A helical minibinder against a Pseudomonadaceae cation transporter

The target is a cation transporter from Pseudomonadaceae, or possibly one domain of it. Its site spans several strands and the neighbouring helices and loops, mixing hydrophobic side chains with polar groups and exposed backbone.

Target sequence: MRLEELKALAQAGRIQELNLLSLEGGFYILDILGVETRSCLQENDGKTMHLRSPGHAQHVLREIPELPFYLVQYSPYDEMVGAAPRSEAPLKTRLGFNRNGEASV

Starting binder, 90 residues: SEEIRRLFLKTKELMKSVPAVSEEMIKRFEGHYQNFLNILNFFKEEAKNSNGEDREYWEDAIRRQEERIMNFLVLVFGRVKELKAEEKLQ

Predicted complex (target, then binder):
Amino acid sequence: MRLEELKALAQAGRIQELNLLSLEGGFYILDILGVETRSCLQENDGKTMHLRSPGHAQHVLREIPELPFYLVQYSPYDEMVGAAPRSEAPLKTRLGFNRNGEASV
Amino acid sequence: SEEIRRLFLKTKELMKSVPAVSEEMIKRFEGHYQNFLNILNFFKEEAKNSNGEDREYWEDAIRRQEERIMNFLVLVFGRVKELKAEEKLQ
């Protein structure tokens, strides 16, 4: 889903929550949970957008109506050491939207 | 936080001493550590820019993130020690 589509759907109340996923390599992707759809935020060429930080994500989303917004962290231990999969839920931290019009980067 | 940095360096030095630990595993360890620190620094900035209940929320997020980093380091350090001990027993 592109940013303009996300704006339109969020304004129509069709977006339930945004989940900023922390990935290996120090970048983030935005998982968009809609009423009828689930997708990632994309660049105009259709590639998944790579966000550099939670602050960068807040800047990109500065024109999006306020809705539930989370930072999601997975345990990297299981990925590194080849341990058996653990039934462990990812950790979610609620993020704020920057509503005063200033970019926090 | 000095304790976190010290354990990270100690863990990395131990990893270098264990043949079963590849250079790629060390790079991934460093990458995950840096990612945890970037998130911690984001929480610290949010706390600095907040007051009242919002500041308390972010200060709690800082404490939880530091605990998460320590837990990660302790688990990795423990696993690397196990790998080193297994080499000596074989």

At the start, the binder's second helix ran from the target's Glu24 and Met80 across Leu71 to Pro54, and its third helix returned past the target's Arg94, Leu91 and Gln73 to Tyr77. All structures and binding outcomes here were computed, not measured.

The first step put arginine in place of Asn35 on the binder's second helix. This variant's affinity was estimated to be higher than that of the starting design. Asparagine had only grazed the target's Leu23 and Gly26, whereas arginine lay against Leu23 and hydrogen bonded to both the side chain and backbone of Ser22. Its longer reach probably explained the gain, and Arg35 was carried forward.

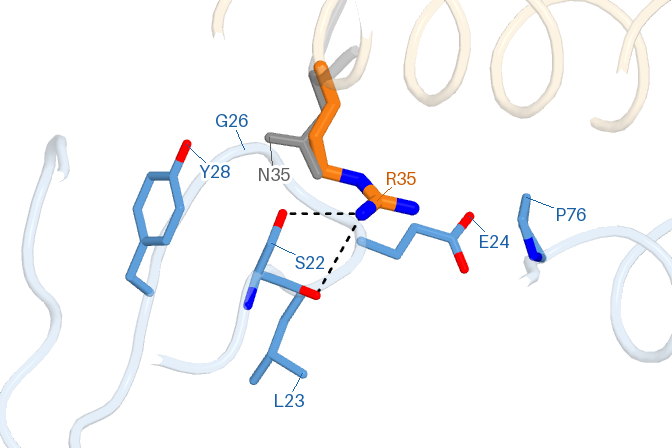
Arginine (orange) in place of the binder's Asn35 (gray), with target residues including Ser22, Leu23 and Gly26 in blue. In every panel, a dashed line is a polar contact in that particular model; the text goes by what most predictions agree on, which may be fewer bonds.

Leucine in place of Ile39, one turn along, was to my eye a predicted loss for binding. Isoleucine had rested on the target's Leu71 and Gln73, and leucine kept both while adding Tyr28 and Pro54. The contacts alone did not explain the loss, though the different branching may have fitted less comfortably. Ile39 stayed.

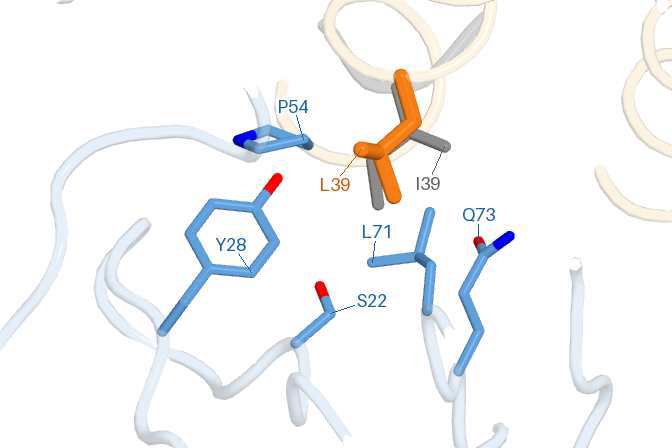
Leucine in place of Ile39, near the target's Tyr28, Pro54, Leu71 and Gln73.

Predicted binding with methionine in place of Ile39 worsened sharply. The complex could not be modelled reliably, so there were no new contacts to read. A long, flexible side chain may have been a poor replacement for compact isoleucine against the target's Leu71 and Gln73.

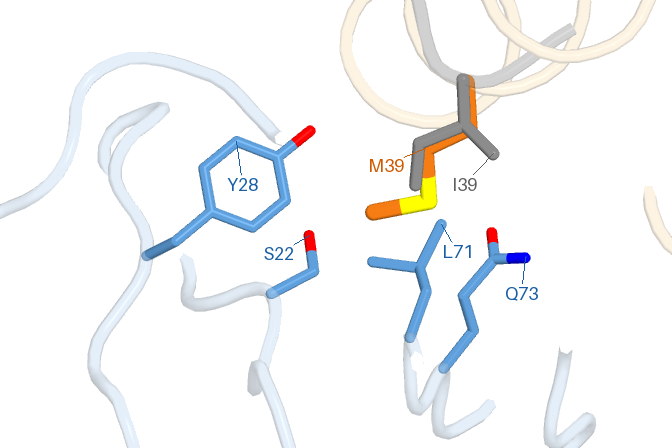
Methionine in place of Ile39, with the target's Tyr28, Leu71 and Gln73.

The next step combined isoleucine in place of His32 with threonine in place of Tyr57. Affinity was estimated to be far below that of the best design so far. Isoleucine kept the target's Met80 but traded Glu24 and Pro76 for Glu79. On the third helix, threonine made no lasting contact where tyrosine had touched the target's Thr93 and bonded to the Arg94 backbone. Either substitution could have been responsible, and neither was kept.

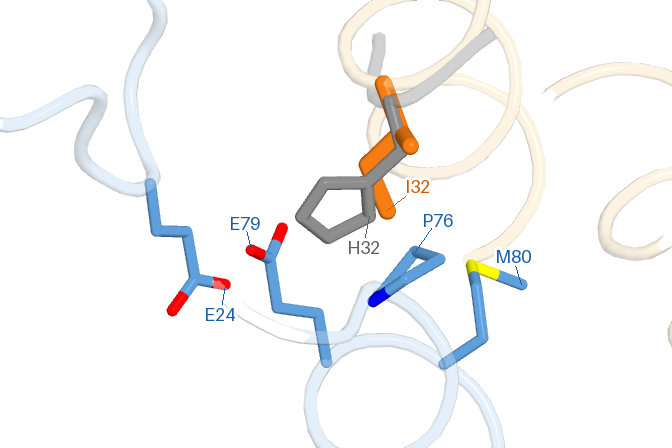
Isoleucine in place of His32, near the target's Glu24, Pro76, Glu79 and Met80.

As I read the prediction, phenylalanine in place of Val76 was a non-event for binding. Valine on the third helix had touched the target's Met80, and the ring reached Tyr77 as well. There seemed to be room for more hydrophobic bulk but little reward for it, so valine remained.

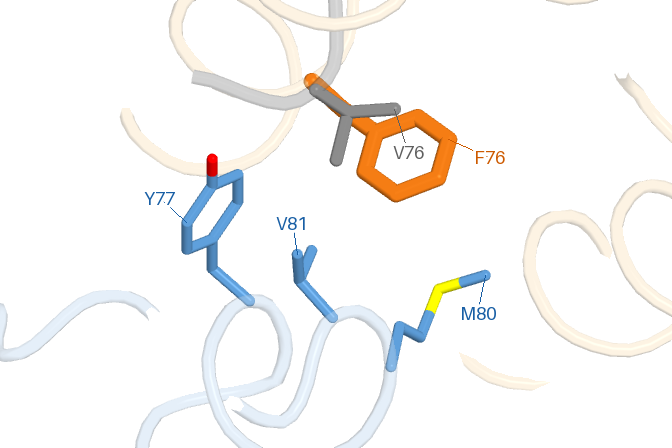
Phenylalanine in place of Val76, beside the target's Tyr77, Met80 and Val81.

Modelled binding with glutamine in place of Ile39 fell steeply. The amide hydrogen bonded to the target's Ser22, Tyr28 and Gln73, but the packing against Leu71 disappeared. Burying an amide means stripping away its water, and the new bonds probably did not repay that cost.

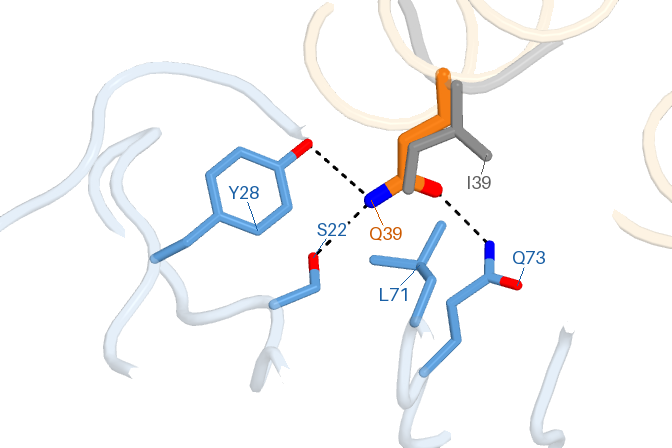
Glutamine in place of Ile39, among the target's Ser22, Tyr28, Leu71 and Gln73.

With tyrosine in place of Phe42, affinity was estimated to be close to that of the best design so far. The ring still lay against the target's Pro54 and Leu95, and its hydroxyl added a hydrogen bond to Gln58. That bond may simply have replaced one to water. Phe42 was retained.

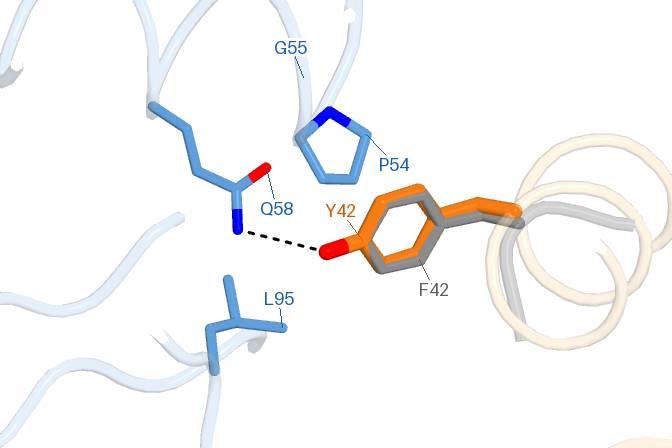
Tyrosine in place of Phe42, near the target's Pro54, Gln58 and Leu95.

Tyrosine in place of His32, together with histidine in place of Gln65, was by my reading a large predicted loss. Tyrosine kept the target's Pro76 and Met80 and bonded to Glu79, but left Glu24. Histidine preserved the hydrogen bond to the target's Gln73, although the binder's nearby Arg68 lost its packing there. The two effects could not be separated, and the pair was dropped.

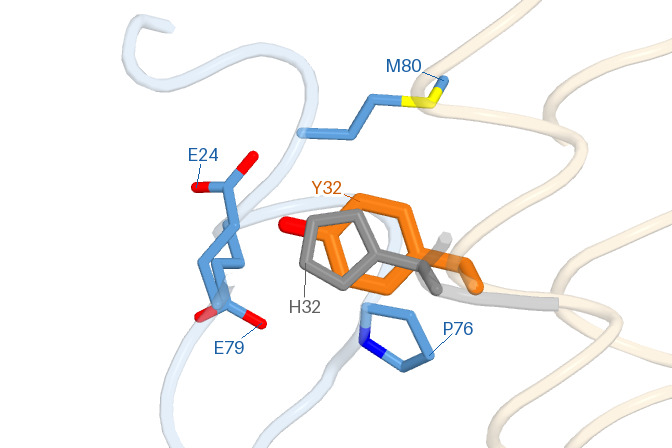
Tyrosine in place of His32, with the target's Glu24, Pro76, Glu79 and Met80.

Computed binding with asparagine in place of Arg28 worsened greatly. From the second helix, arginine had formed a salt bridge with the target's Glu24, while the short, neutral asparagine only leaned on Met80. This acidic edge of the site appeared to need a long, positively charged partner.

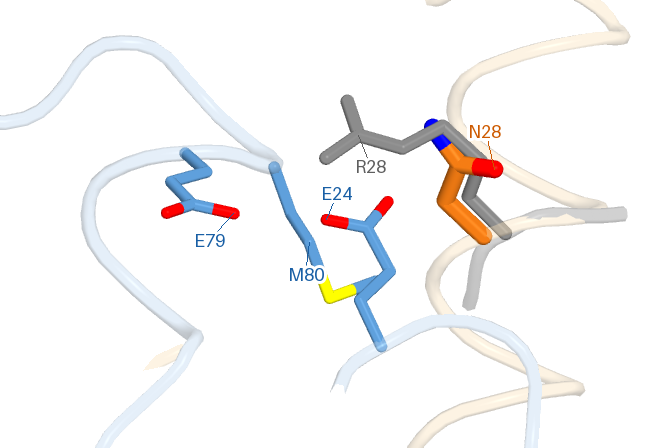
Asparagine in place of Arg28, near the target's Glu24, Glu79 and Met80.

With aspartate in place of Arg68, estimated affinity was far lower than that of the best design so far. Arginine had stretched from the third helix over the target's Gln73 and Leu91, but aspartate scarcely reached Leu91. Lost packing, and a carboxylate beside a hydrophobic side chain, were the likely costs.

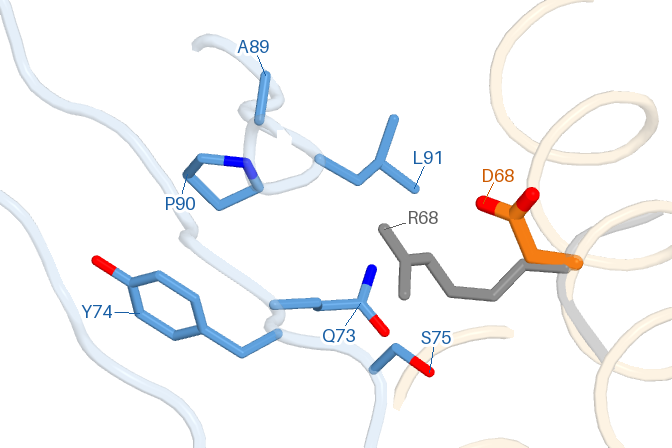
Aspartate in place of Arg68, with the target's Gln73, Tyr74, Ser75 and Leu91.

I took methionine in place of Ala61 to be a heavy loss for predicted binding. Alanine had made only glancing contact with the target's Thr93, and the variant gave no trustworthy bound structure. The third helix may have passed too close to that strand to admit a large side chain, but this remained a guess.

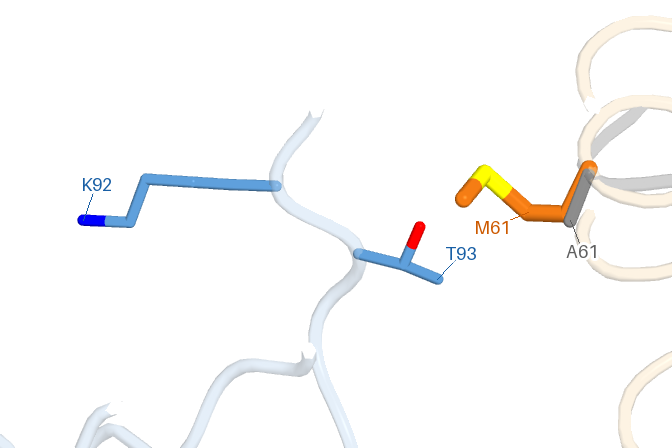
Methionine in place of Ala61, overlaid on the earlier design's pose beside the target's Lys92 and Thr93.

Expected binding with tryptophan in place of Tyr57 became much weaker. The contact with the target's Thr93 and the hydrogen bond to the Arg94 backbone both vanished, leaving the indole just brushing Arg94. The larger ring probably could not present its polar group to the strand.

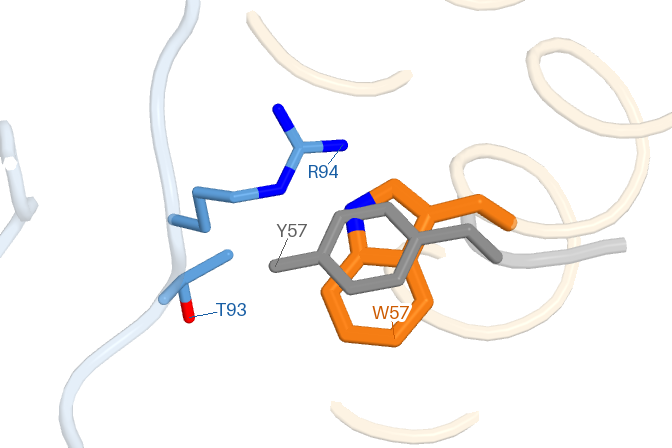
Tryptophan in place of Tyr57, beside the target's Thr93 and Arg94.

Another step paired tyrosine in place of Phe36 with leucine in place of Val76. Estimated affinity stayed near that of the best design so far. Tyrosine sat on the target's Pro76 as phenylalanine had, and leucine added Tyr77 to valine's contact with Met80. The hydrophobic packing seemed largely preserved, and neither substitution was adopted.

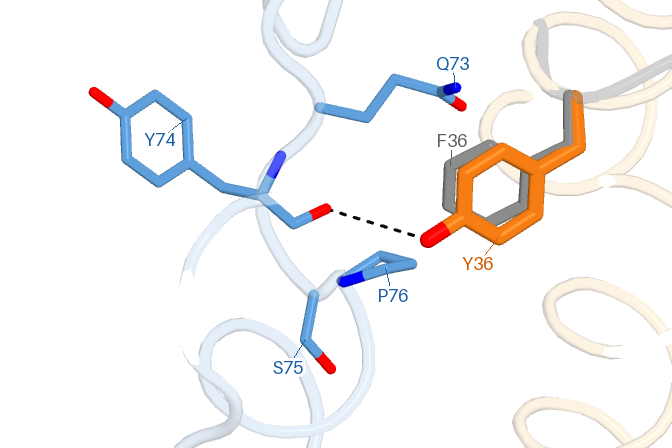
Tyrosine in place of Phe36, near the target's Gln73, Ser75 and Pro76.

The way I saw it, histidine in place of Tyr57 along with tyrosine in place of Arg79 was a predicted gain. Histidine kept the hydrogen bond to the target's Arg94 backbone and packed against Arg94 instead of Thr93. Toward the other end of the third helix, tyrosine kept arginine's contact with the target's Val81 and added Tyr77, a plausible setting for an aromatic ring. Neither could be credited alone, and both were carried forward.

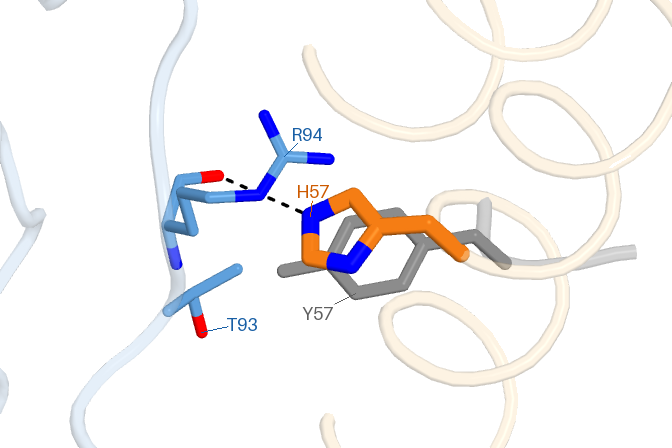
Histidine in place of Tyr57, beside the target's Thr93 and Arg94.

With tryptophan in place of Phe29 and tyrosine in place of Trp58, predicted binding held. The larger ring at 29 still covered the target's Met80, while tyrosine exchanged packing on Leu95 for a hydrogen bond to the Gly96 backbone. The substitutions may each have been neutral or may have cancelled out, and neither was kept.

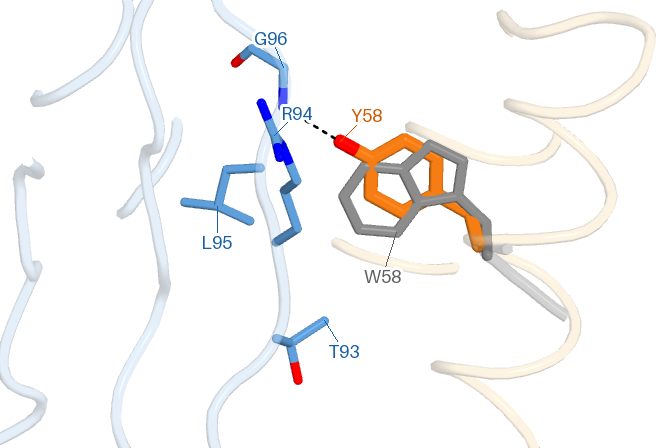
Tyrosine in place of Trp58, near the target's Leu95 and Gly96.

With tryptophan in place of Gln65, affinity was estimated to be much lower than that of the best design so far. The indole lay against the target's Gln73 and Leu91 but gave up glutamine's hydrogen bond to Gln73. The binder's His32 and Arg35 also lost contacts along the target's Ser22 to Glu24, suggesting that the bulk had disturbed the seating of the neighbouring helix.

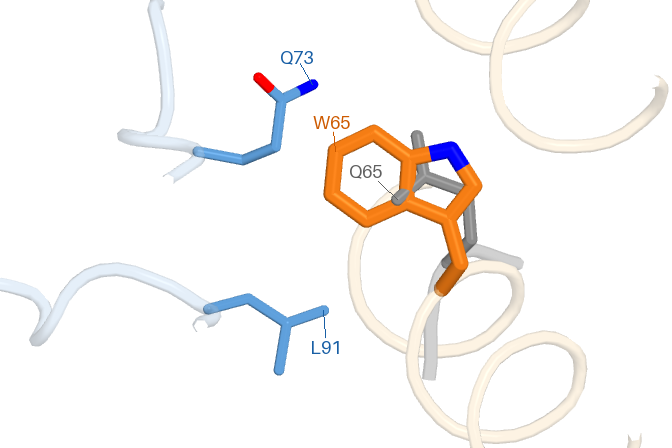
Tryptophan in place of Gln65, beside the target's Gln73 and Leu91.

Phenylalanine in place of Arg68 was, in my view, a gain for modelled binding. In the best design so far, arginine had touched the target's Leu91 and bonded to the backbone of Gln73 and Ala89. The ring gave up those bonds and spread across Gln73, Tyr74, Ser75 and Leu91. A rigid, nonpolar face probably suited this patch better than a flexible, charged chain. Phe68 was carried forward.

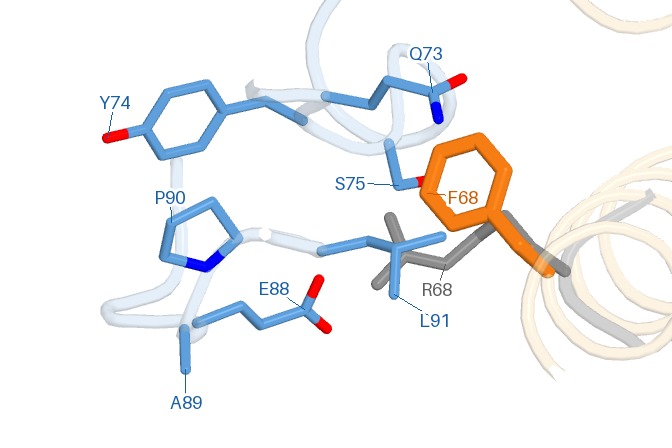
Phenylalanine in place of Arg68, with the target's Gln73, Tyr74, Ser75 and Leu91.

With tyrosine in place of Phe42 and arginine in place of Phe68, computed binding worsened. Tyrosine again bonded to the target's Gln58. Arginine kept Leu91 and gained a salt bridge to Glu88 and a bond to the Gln73 backbone, but lost the ring's broad packing. Since Tyr42 alone had been neutral earlier, arginine was the likelier cause. Both phenylalanines stayed.

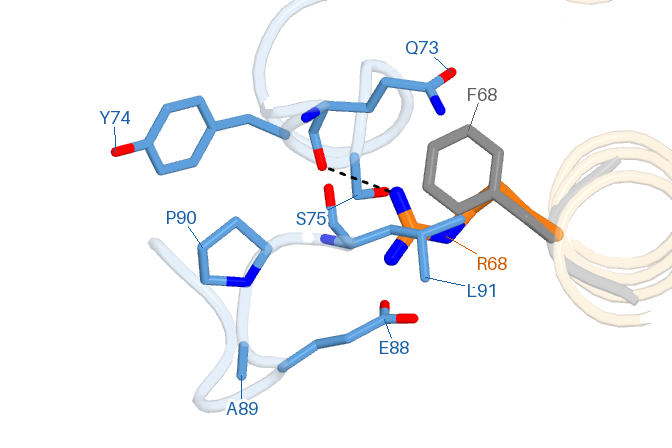
Arginine in place of Phe68, near the target's Gln73, Glu88 and Leu91.

With lysine in place of Arg64, estimated affinity was about level with that of the best design so far. Lysine still lay along the target's Leu91 but lacked arginine's hydrogen bond to the Lys92 backbone, suggesting that this bond contributed little. Arg64 remained.

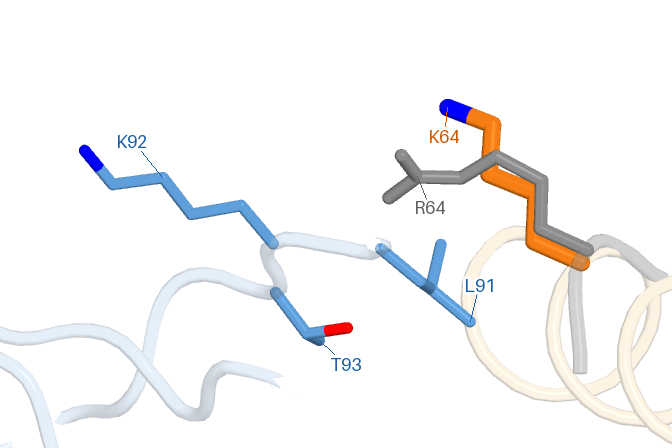
Lysine in place of Arg64, beside the target's Leu91, Lys92 and Thr93.

The best design overall carried Arg35, His57, Phe68 and Tyr79. It was predicted to bind far better than the start, with a confidently modelled interface.

Final binder: SEEIRRLFLKTKELMKSVPAVSEEMIKRFEGHYQRFLNILNFFKEEAKNSNGEDREHWEDAIRRQEEFIMNFLVLVFGYVKELKAEEKLQ

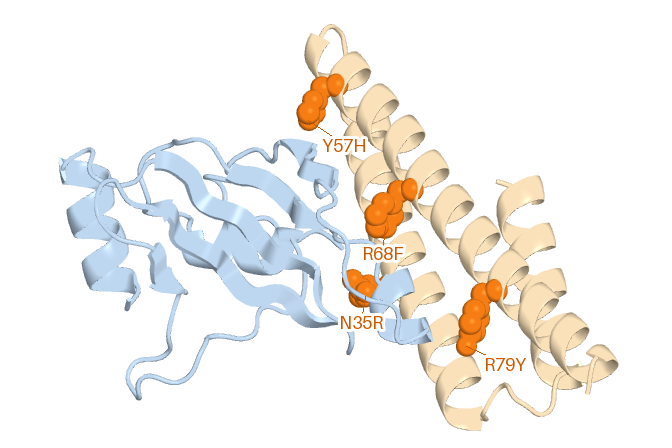
The final complex, with the target pale blue, the binder pale orange and side chains that differ from the start as orange spheres.

On the binder's second helix, the predictions favored arginine at 28 for the target's Glu24, arginine at 35 for Ser22 and Leu23, and isoleucine at 39 against Leu71. On the third helix, they favored glutamine at 65 bonded to the target's Gln73, phenylalanine at 68 beside Leu91, and the pairing of histidine at 57, on the Arg94 backbone, with tyrosine at 79, against Tyr77 and Val81. Aromatic rings at binder positions 29, 36, 42 and 58, a hydrophobic residue at 76 and a long basic one at 64 tolerated the swaps tried.

The predictions argued against leucine, methionine or glutamine at 39, short polar side chains at 28 or 68, methionine at 61, and tryptophan at 57 or 65. His32 seemed worth keeping, although it was only changed alongside other positions. Overall, they favored side chains whose size and shape matched the local surface, and extra hydrogen bonds alone were no assurance of a gain.